Engineer: The target is glutaredoxin from Tybeckvirus, possibly a single domain of it: MNEKDKPFAIIYHTKNCQKCRQTARMLKIKTDLRLIDRANGDNSAIIDYMDSQGMLSAPLVRVYEDSQLVDEWNDFNISKIKETNKRYNYEMFK

The starting design is a 73-residue minibinder: SSFSLSDDDLKLFQRIFNQMVSNGLNEIIDAIEEAAKDPDRLAALLSKVFPSPHHARKADVMQRVMVEFEEEN

In silico complex, binder last:
Amino acid sequence: MNEKDKPFAIIYHTKNCQKCRQTARMLKIKTDLRLIDRANGDNSAIIDYMDSQGMLSAPLVRVYEDSQLVDEWNDFNISKIKETNKRYNYEMFK
Amino acid sequence: SSFSLSDDDLKLFQRIFNQMVSNGLNEIIDAIEEAAKDPDRLAALLSKVFPSPHHARKADVMQRVMVEFEEEN
């Protein structure tokens, strides 16, 4: 089976982040967790991007479809989580 | 499930969750999955955080959100 259009999310998170943990837990697509840490500069391009966008709270979530970024948000956002899960659910439009 | 949460329900959940994080209630957040099956227990937990008397409605919304995300694959 060809899996090339399977959606996934990258979740950039901080340590001890309940918002990040619950975001990862509630998303029903494949997730890839990546720690960011302002103190040691890991993933500094992502940190700089979040600062430039006024994104003050982790996580940063990026959704990919066919290797293209199709959605992005930061912080805990239940509406985006529900929208993402509904879009990629096996069940047709419940 | 075929039952959909309204935009108002999602906004309320968002506010409740953000308030719990702001108040440092990590143990309660971690327990929500297990408490969601018993709305009276969840309402009691929420009463420790919110000054509002509408804890039963808050518990109902949180339970329905958690069930949707837990039991829908």
């Amino acid at each position: 089976m060809n899996e090339k259009d399977k959606p996934f999310a990258i979740i950039y998170h901080t340590k001890n982040c309940q918002k990040c943990r619950q975001t990862a837990r509630m998303l029903k697509i494949k997730t890839d967790l990546r720690l960011i840490d302002r103190a040691n500069g890991d993933n500094s391009a992502i940190i700089d991007y979040m600062d430039s966008q006024g994104m003050l709270s982790a996580p940063l979530v990026r959704v990919y479809e066919d290797s293209q970024l199709v959605d992005e948000w930061n912080d805990f956002n239940i509406s985006k989580i529900k929208e993402t899960n509904k879009r990629y659910n096996y069940e047709m439009f419940k | 499930s075929s039952f959909s949460l309204s935009d108002d329900d999602l906004k309320l959940f968002q506010r409740i969750f953000n308030q719990m994080v702001s108040n440092g209630l990590n143990e309660i957040i971690d327990a929500i999955e297990e408490a969601a099956k018993d709305p009276d227990r969840l309402a009691a937990l929420l009463s420790k955080v919110f000054p509002s008397p509408h804890h039963a409605r808050k518990a109902d919304v949180m339970q329905r959100v958690m069930v949707e995300f837990e039991e829908e694959n």

How does it sit on the target?

Analyst: All the structures and binding outcomes here are computed estimates, and none has been measured. Along binder helix 1, L10 rests against target I78 and K82, F13 against target M26, F76 and I78, and F17 against target K19, Q22 and F76. Binder Q14 hydrogen-bonds to the target backbone. Helix 2 meets target Q18, R21, Q22 and R25, while M66 and F69 of helix 4 lie against target M26. Each step starts from the baseline, the best design so far.

Engineer: The first mutation is F to M at position 17, replacing the ring against target K19, Q22 and F76. In which direction does it push binding?

Analyst: Sharply downward, by prediction, so F17 stays. The variant has no reliable placement on the target. A flexible methionine probably cannot supply the broad, flat surface of the ring.

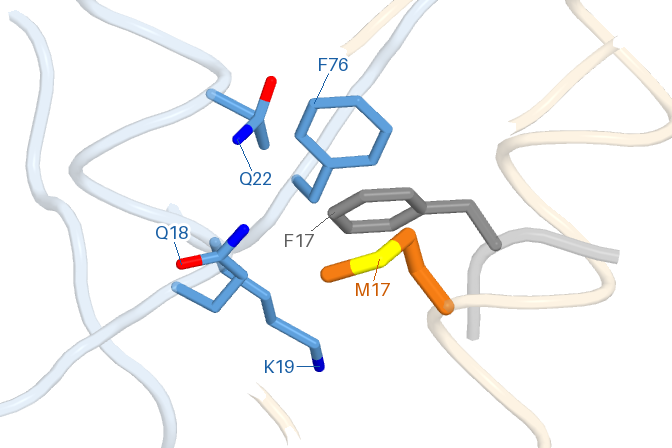
F to M at position 17, with the old side chain gray, the new one orange, and target Q18, K19, Q22 and F76 blue. Throughout, dashed lines are the polar contacts of just the one model drawn; the description keeps to bonds found in a majority of the models.

Engineer: Next come L to A at position 10, Q to S at position 14 and E to R at position 72. L10 touches target I78 and K82, Q14 bonds to the backbone of target F76 and I78, and E72 grazes target K28. How does this compare with the baseline?

Analyst: It probably underperforms by a wide margin and is dropped. No dependable pose emerges. Shorter side chains on helix 1 may cost packing and hydrogen bonds, but the blame cannot be assigned to one mutation.

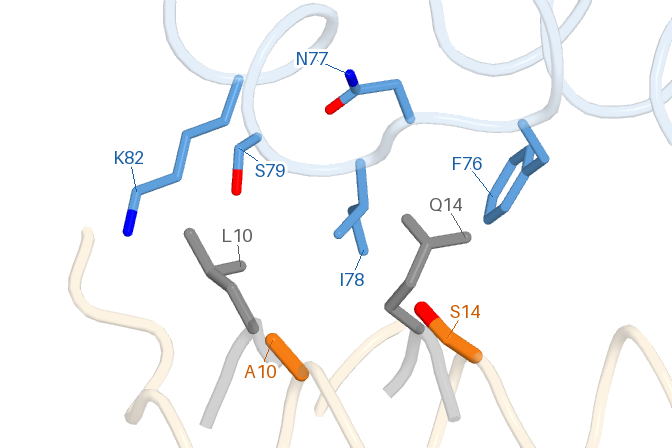
Q to S at position 14 and L to A at position 10, with target F76, N77, I78, S79 and K82.

Engineer: Would L to Y at position 10, beside target I78 and K82, be a step backward?

Analyst: No, the prediction is more like standing still, and L10 remains. Tyrosine keeps both contacts, suggesting there is room for a ring. Elsewhere, binder F13 leaves target M26 and binder D30 loses its hydrogen bond to target Q18.

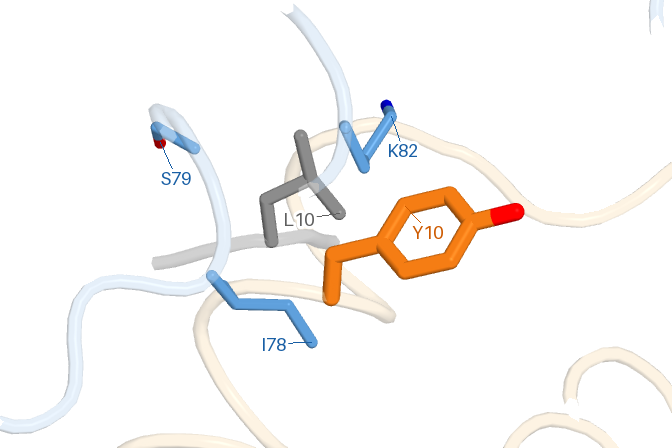
L to Y at position 10, with target I78, S79 and K82.

Engineer: Take H in place of the ring against target K19, Q22 and F76. Would F to H at position 17 outcompete the baseline?

Analyst: No, it is predicted to lose badly, with no trustworthy pose, so it is set aside. Histidine is aromatic but smaller and more polar, which probably suits target F76 poorly.

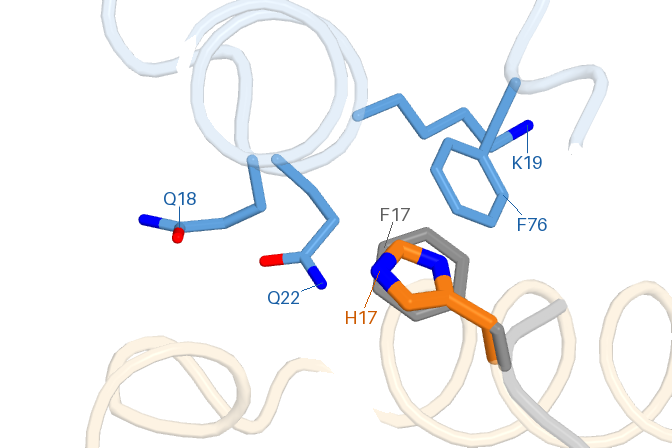
F to H at position 17, with target Q18, K19, Q22 and F76.

Engineer: After L to I at position 10, where leucine meets target I78 and K82, does binding go down?

Analyst: Yes, predicted binding falls, and leucine stays. The variant's placement is uncertain. Isoleucine is similarly hydrophobic but branches nearer the backbone, so shape may matter here.

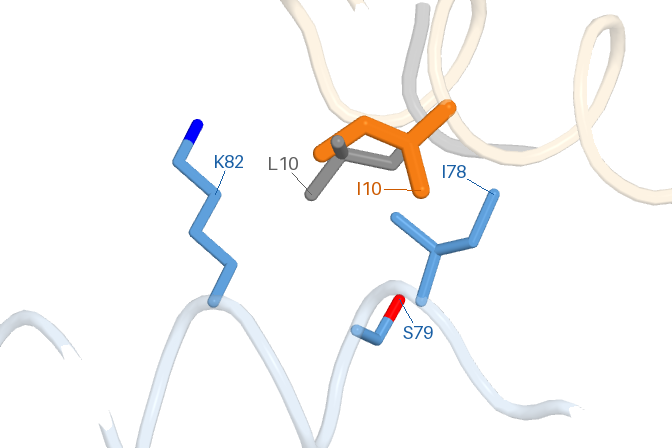
L to I at position 10, with target I78, S79 and K82.

Engineer: Binder F13 covers target M26, F76 and I78. Which way does F to M at position 13 move binding?

Analyst: Downward in the predictions, so F13 is retained. There is no credible pose to inspect, but this hydrophobic patch plausibly prefers a rigid ring to a slimmer chain.

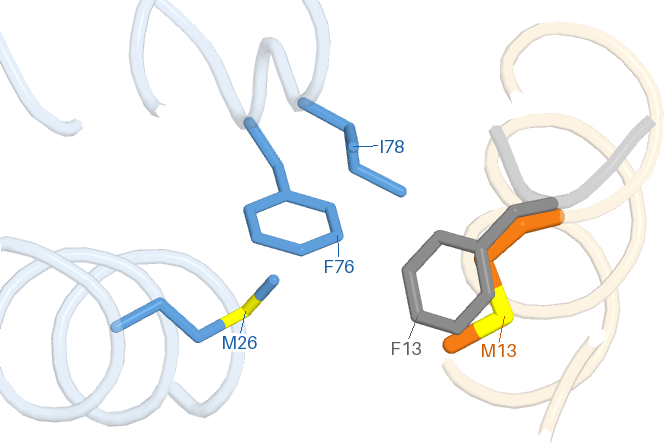
F to M at position 13, with target M26, F76 and I78.

Engineer: Evaluate L to N at position 10, the contact with target I78 and K82, against the baseline.

Analyst: It probably underperforms and is not kept. The pose is unresolved. A short polar amide is likely a poor partner for target I78, whereas leucine and tyrosine both offer nonpolar surface farther from the backbone.

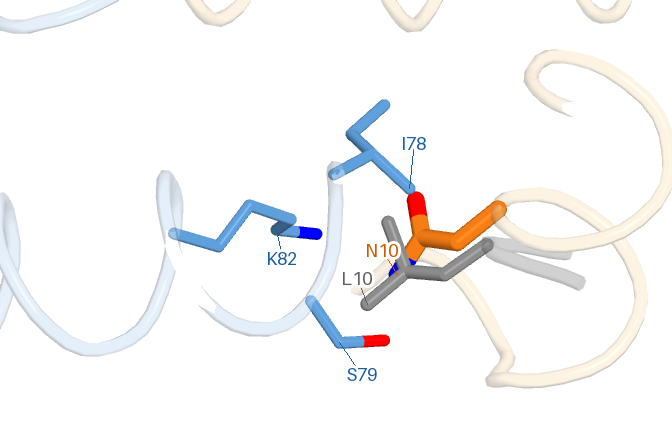
L to N at position 10, with target I78, S79 and K82.

Engineer: On binder helix 2, D30 hydrogen-bonds to target Q18 and forms a salt bridge with target R21. Would D to S at position 30 be a step backward?

Analyst: No, a predicted step forward, and it becomes the baseline. Serine only brushes target R21. Binder L5 and L10 gain contact with target F93, and binder V65 with target M26, while binder L10, F13 and E33 stop packing against target K82, M26 and R25, respectively. The smaller residue may let the binder settle more favorably, outweighing the lost salt bridge.

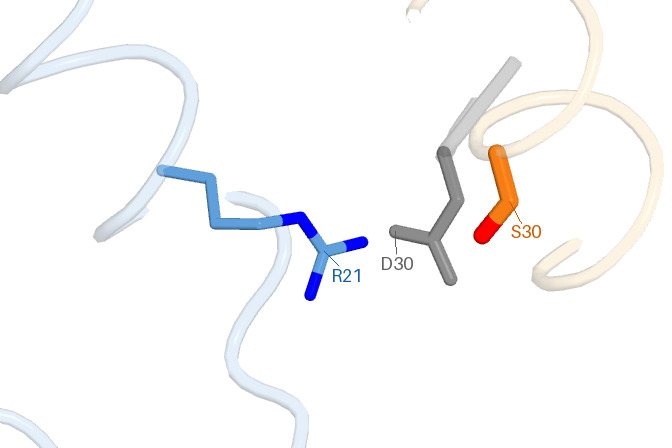
D to S at position 30, with target R21 and the old binder laid onto the new pose.

Engineer: E68 on binder helix 4 lightly touches target K28, E91, M92 and F93. Would E to L at position 68 outcompete the new baseline?

Analyst: No, it is expected to lose heavily, so E68 stays. No reliable pose appears. Losing a negative charge near target K28 might matter, but such faint contacts do not explain so large a drop.

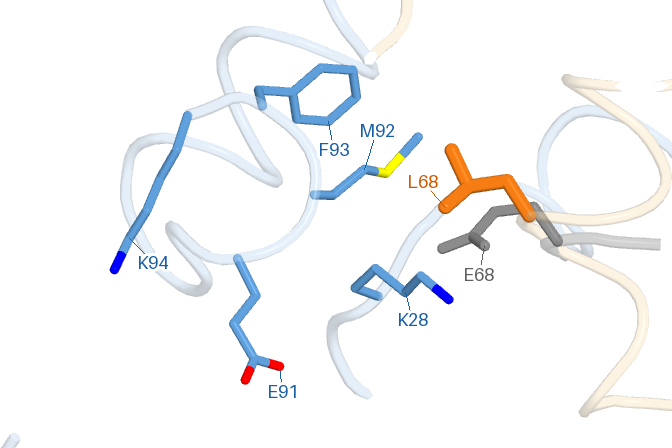
E to L at position 68, with target K28, E91, M92, F93 and K94.

Engineer: D7 on binder helix 1 forms a salt bridge with target K82. Does binding fall after D to S at position 7?

Analyst: Yes, computed binding falls steeply, and D7 is kept. Serine finds no lasting partner and the pose shifts. Binder E68 takes over target K82 and binder F69 meets target I78, while binder L5 and L10 leave target F93. The original charge pair probably helps hold helix 1 in register.

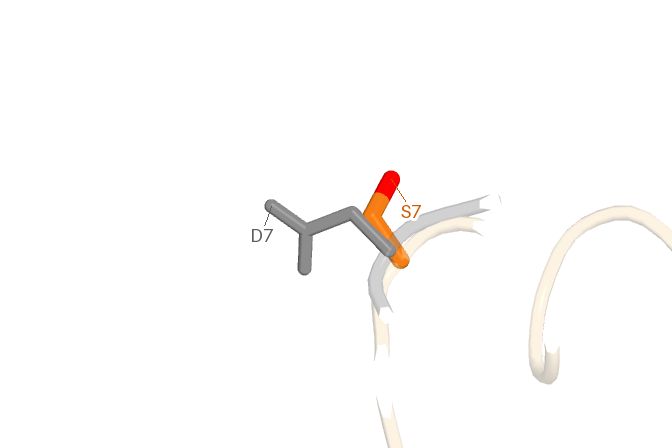
D to S at position 7, with the old binder laid onto the new pose and no target residue close enough to draw.

Engineer: Binder Q14 lies against target F76 and I78 and hydrogen-bonds to the latter's backbone. Where does Q to L at position 14 push binding?

Analyst: Far downward, as modelled, leaving the baseline unchanged. The variant cannot be placed with confidence. Leucine's side chain cannot hydrogen-bond, so it may leave a target backbone group covered but unpaired.

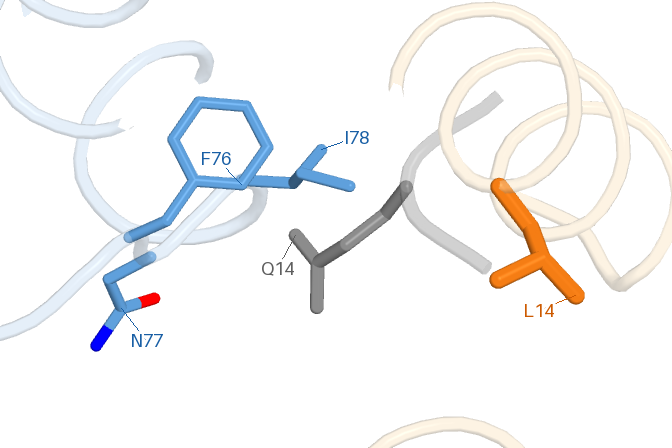
Q to L at position 14, with target F76, N77 and I78.

Engineer: The binder's terminal N73 hydrogen-bonds to the backbone of target A24. How does N to Q at position 73 compare with the baseline?

Analyst: It probably matches it, so N73 remains. Glutamine makes no stable contact, binder L5 and L10 lose target F93, and binder F69 loses target M92. The terminal hydrogen bond seems dispensable, as is common at mobile chain ends.

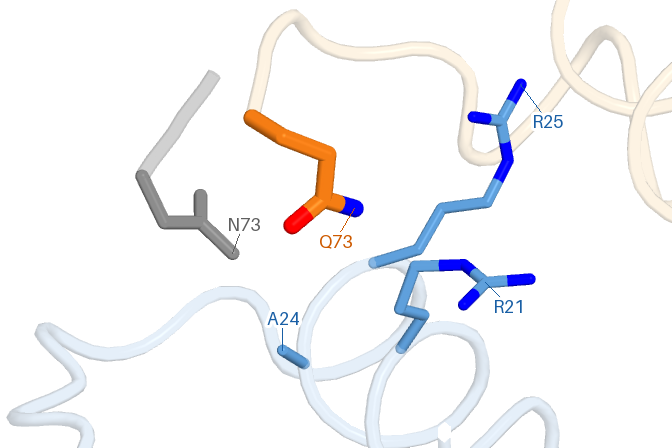
N to Q at position 73, with target R21, A24 and R25 and the old binder laid onto the new pose.

Engineer: I29 on binder helix 2 leans on target Q18. Would I to V at position 29 be a setback?

Analyst: Yes, predicted binding worsens, and isoleucine stays. In a shifted pose, valine touches target R21 and Q22, and its backbone bonds to target Q18. Binder D7 loses its salt bridge to target K82. The shorter side chain may reseat helix 2 at the expense of helix 1.

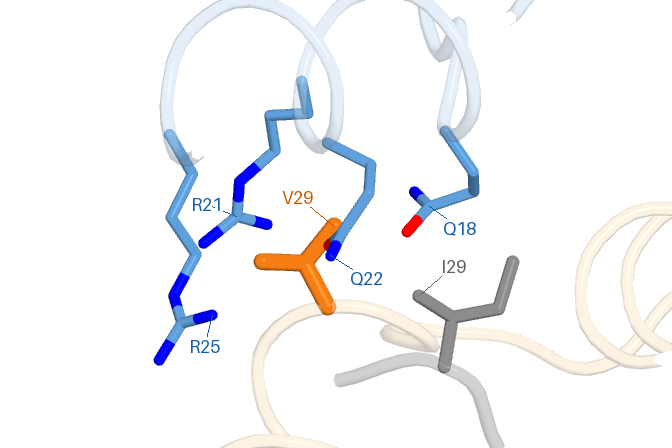
I to V at position 29, with target Q18, R21, Q22 and R25 and the old binder laid onto the new pose.

Engineer: This step combines E to D at position 33, F to L at position 50 and E to Q at position 72. E33 pairs with target R21, while the others have no persistent target contact. Would it outcompete the baseline?

Analyst: No, it is predicted to lose and is discarded. Binder D33 pairs with target R25 instead, Q72 meets target M92, and L50, in a loop, stays unengaged. The shorter acid may reach target R21 less easily, though the mutations' effects cannot be separated.

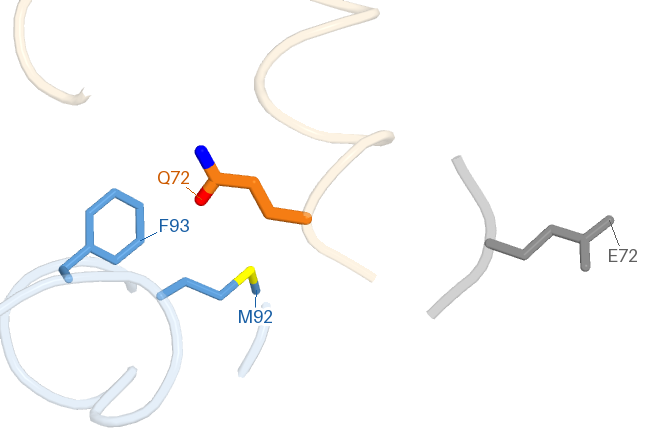
E to Q at position 72, with target M92 and F93 and the old binder laid onto the new pose.

Engineer: Binder F17 now sits among target Q18, K19, Q22 and F76. After F to Y at position 17, does binding go down?

Analyst: Yes, it is expected to, so F17 stays. Tyrosine hydrogen-bonds to the backbone of target Q18 but loses target K19, and binder L5 and L10 leave target F93. Accommodating the hydroxyl may cost more than the bond returns.

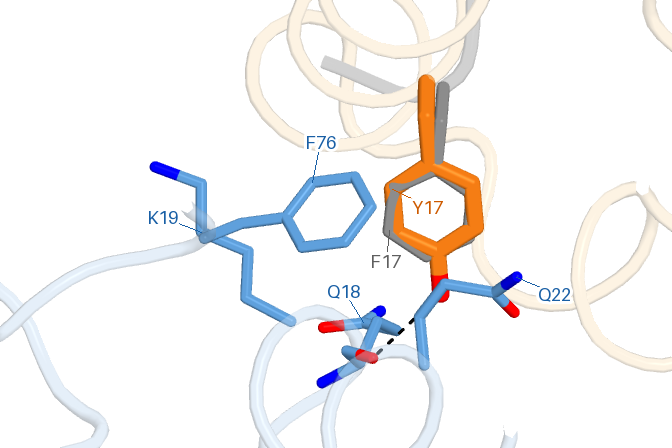
F to Y at position 17, with target Q18, K19, Q22 and F76.

Engineer: Now take S to D at position 4, N to T at position 18 and M to F at position 66. Binder S4 grazes target F93, and binder N18 grazes target K19 and F76. Binder M66 lies against target R25, bonding to it through its own backbone. Which way does binding move?

Analyst: Downward, by prediction, and the set is dropped. Binder D4 has no regular partner, T18 skims target F76, and F66 skims target Q22 and R25, while binder F69 gains target R25. Losing methionine's contacts might contribute, but no mutation is isolated.

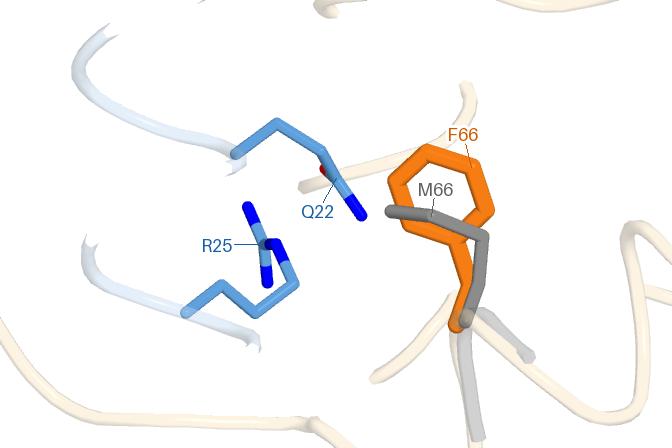
M to F at position 66, with target Q22 and R25.

Engineer: Evaluate Q to R at position 19, M to F at position 66 and F to L at position 69. Binder Q19 has no stable contact, M66 meets target R25, and F69 touches target M26, K28, M92 and F93.

Analyst: This probably outperforms the baseline, and all three carry forward. Binder L69 fits against target R25, M26 and F93, F66 brushes target Q22 and R25, and R19 stays unengaged. Binder F13 regains target M26, S30 hydrogen-bonds to target Q18, and E33 adds a salt bridge to target R25. The combination may seat the helices better.

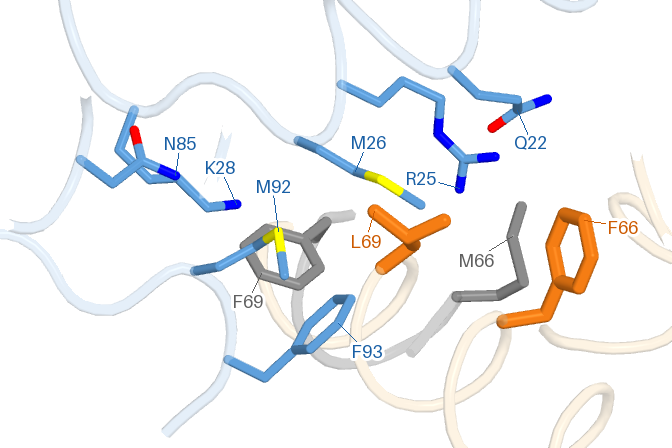
F to L at position 69 and M to F at position 66, with target residues including Q22, R25, M26 and F93.

Engineer: With binder L69 against target R25, M26 and F93, would the reversal, L to F at position 69, be a step backward?

Analyst: Yes, modelled binding worsens greatly, so leucine stays. Phenylalanine touches the same residues, but binder F13, I29 and E33 lose their packing against target M26, Q18 and R21, respectively. This isolates leucine's importance in this baseline. Rings at both 66 and 69 may crowd the interface, which would also fit the earlier loss when F66 accompanied F69.

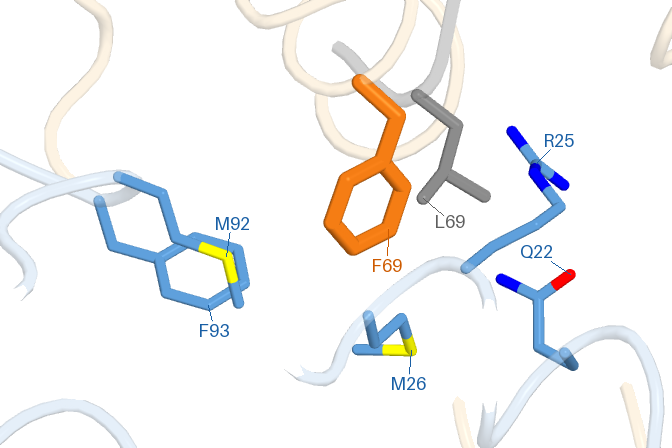
L to F at position 69, with target Q22, R25, M26, M92 and F93.

Engineer: S4, in the binder's opening loop, now has no consistent target contact. Would S to D at position 4 alone outcompete the baseline?

Analyst: Yes, it is predicted to, and it is kept. Aspartate has no consistent contact either, and binder L10 loses target M92, so contacts do not explain the gain. Negative charge might complement the positively charged target, a benefit perhaps masked in the earlier combination.

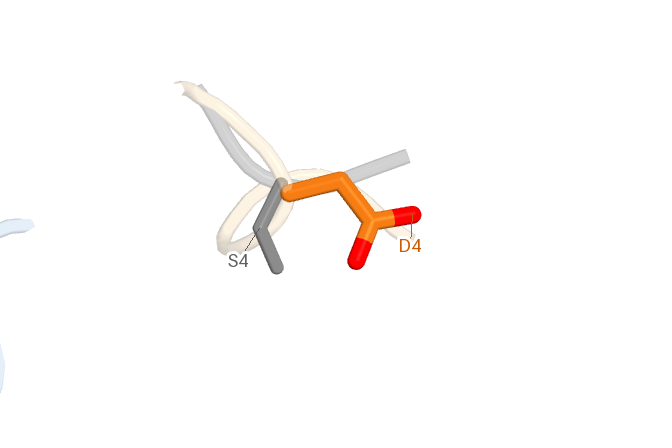
S to D at position 4, with no target residue close enough to draw.

Engineer: Which design is best overall?

Analyst: The one carrying S to D at position 4, Q to R at position 19, D to S at position 30, M to F at position 66 and F to L at position 69. It is predicted to bind far better than the start, with a confidently modelled interface: SSFDLSDDDLKLFQRIFNRMVSNGLNEIISAIEEAAKDPDRLAALLSKVFPSPHHARKADVMQRVFVELEEEN

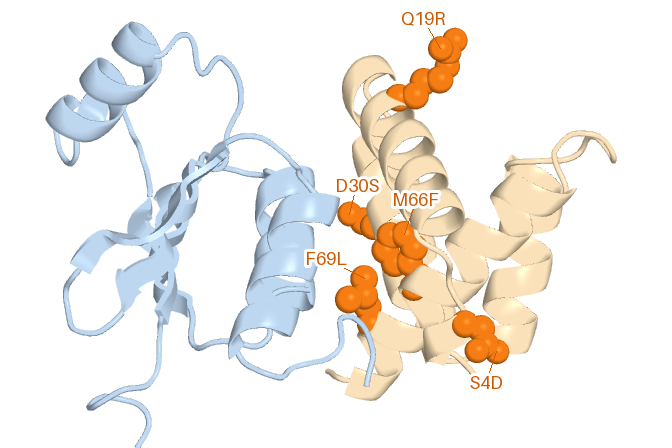
The final complex, with the target pale blue, the binder pale orange, and side chains that differ from the start as orange spheres.

Engineer: What does this target want from a binder?

Analyst: The predictions favor a helix 1 that covers target M26, F76 and I78, with phenylalanines at 13 and 17, glutamine at 14 to bond to the target backbone, and aspartate at 7 for target K82. Position 10 suits leucine, with tyrosine tolerated in the starting design. On helix 2 they favor isoleucine at 29 and a small serine at 30 beside target Q18, and, less certainly, glutamate at 33 for target R21 and R25. On helix 4 they favor glutamate at 68 and, alongside F66, leucine at 69 against target R25, M26 and F93. Aspartate at 4 appears to help without a lasting contact.

They disfavor methionine at 13 or 17, histidine or tyrosine at 17, isoleucine or asparagine at 10, serine at 7, valine at 29, leucine at 14 or 68, and phenylalanine at both 66 and 69. Fit and well-placed polar groups seem to count for more than added hydrophobic bulk.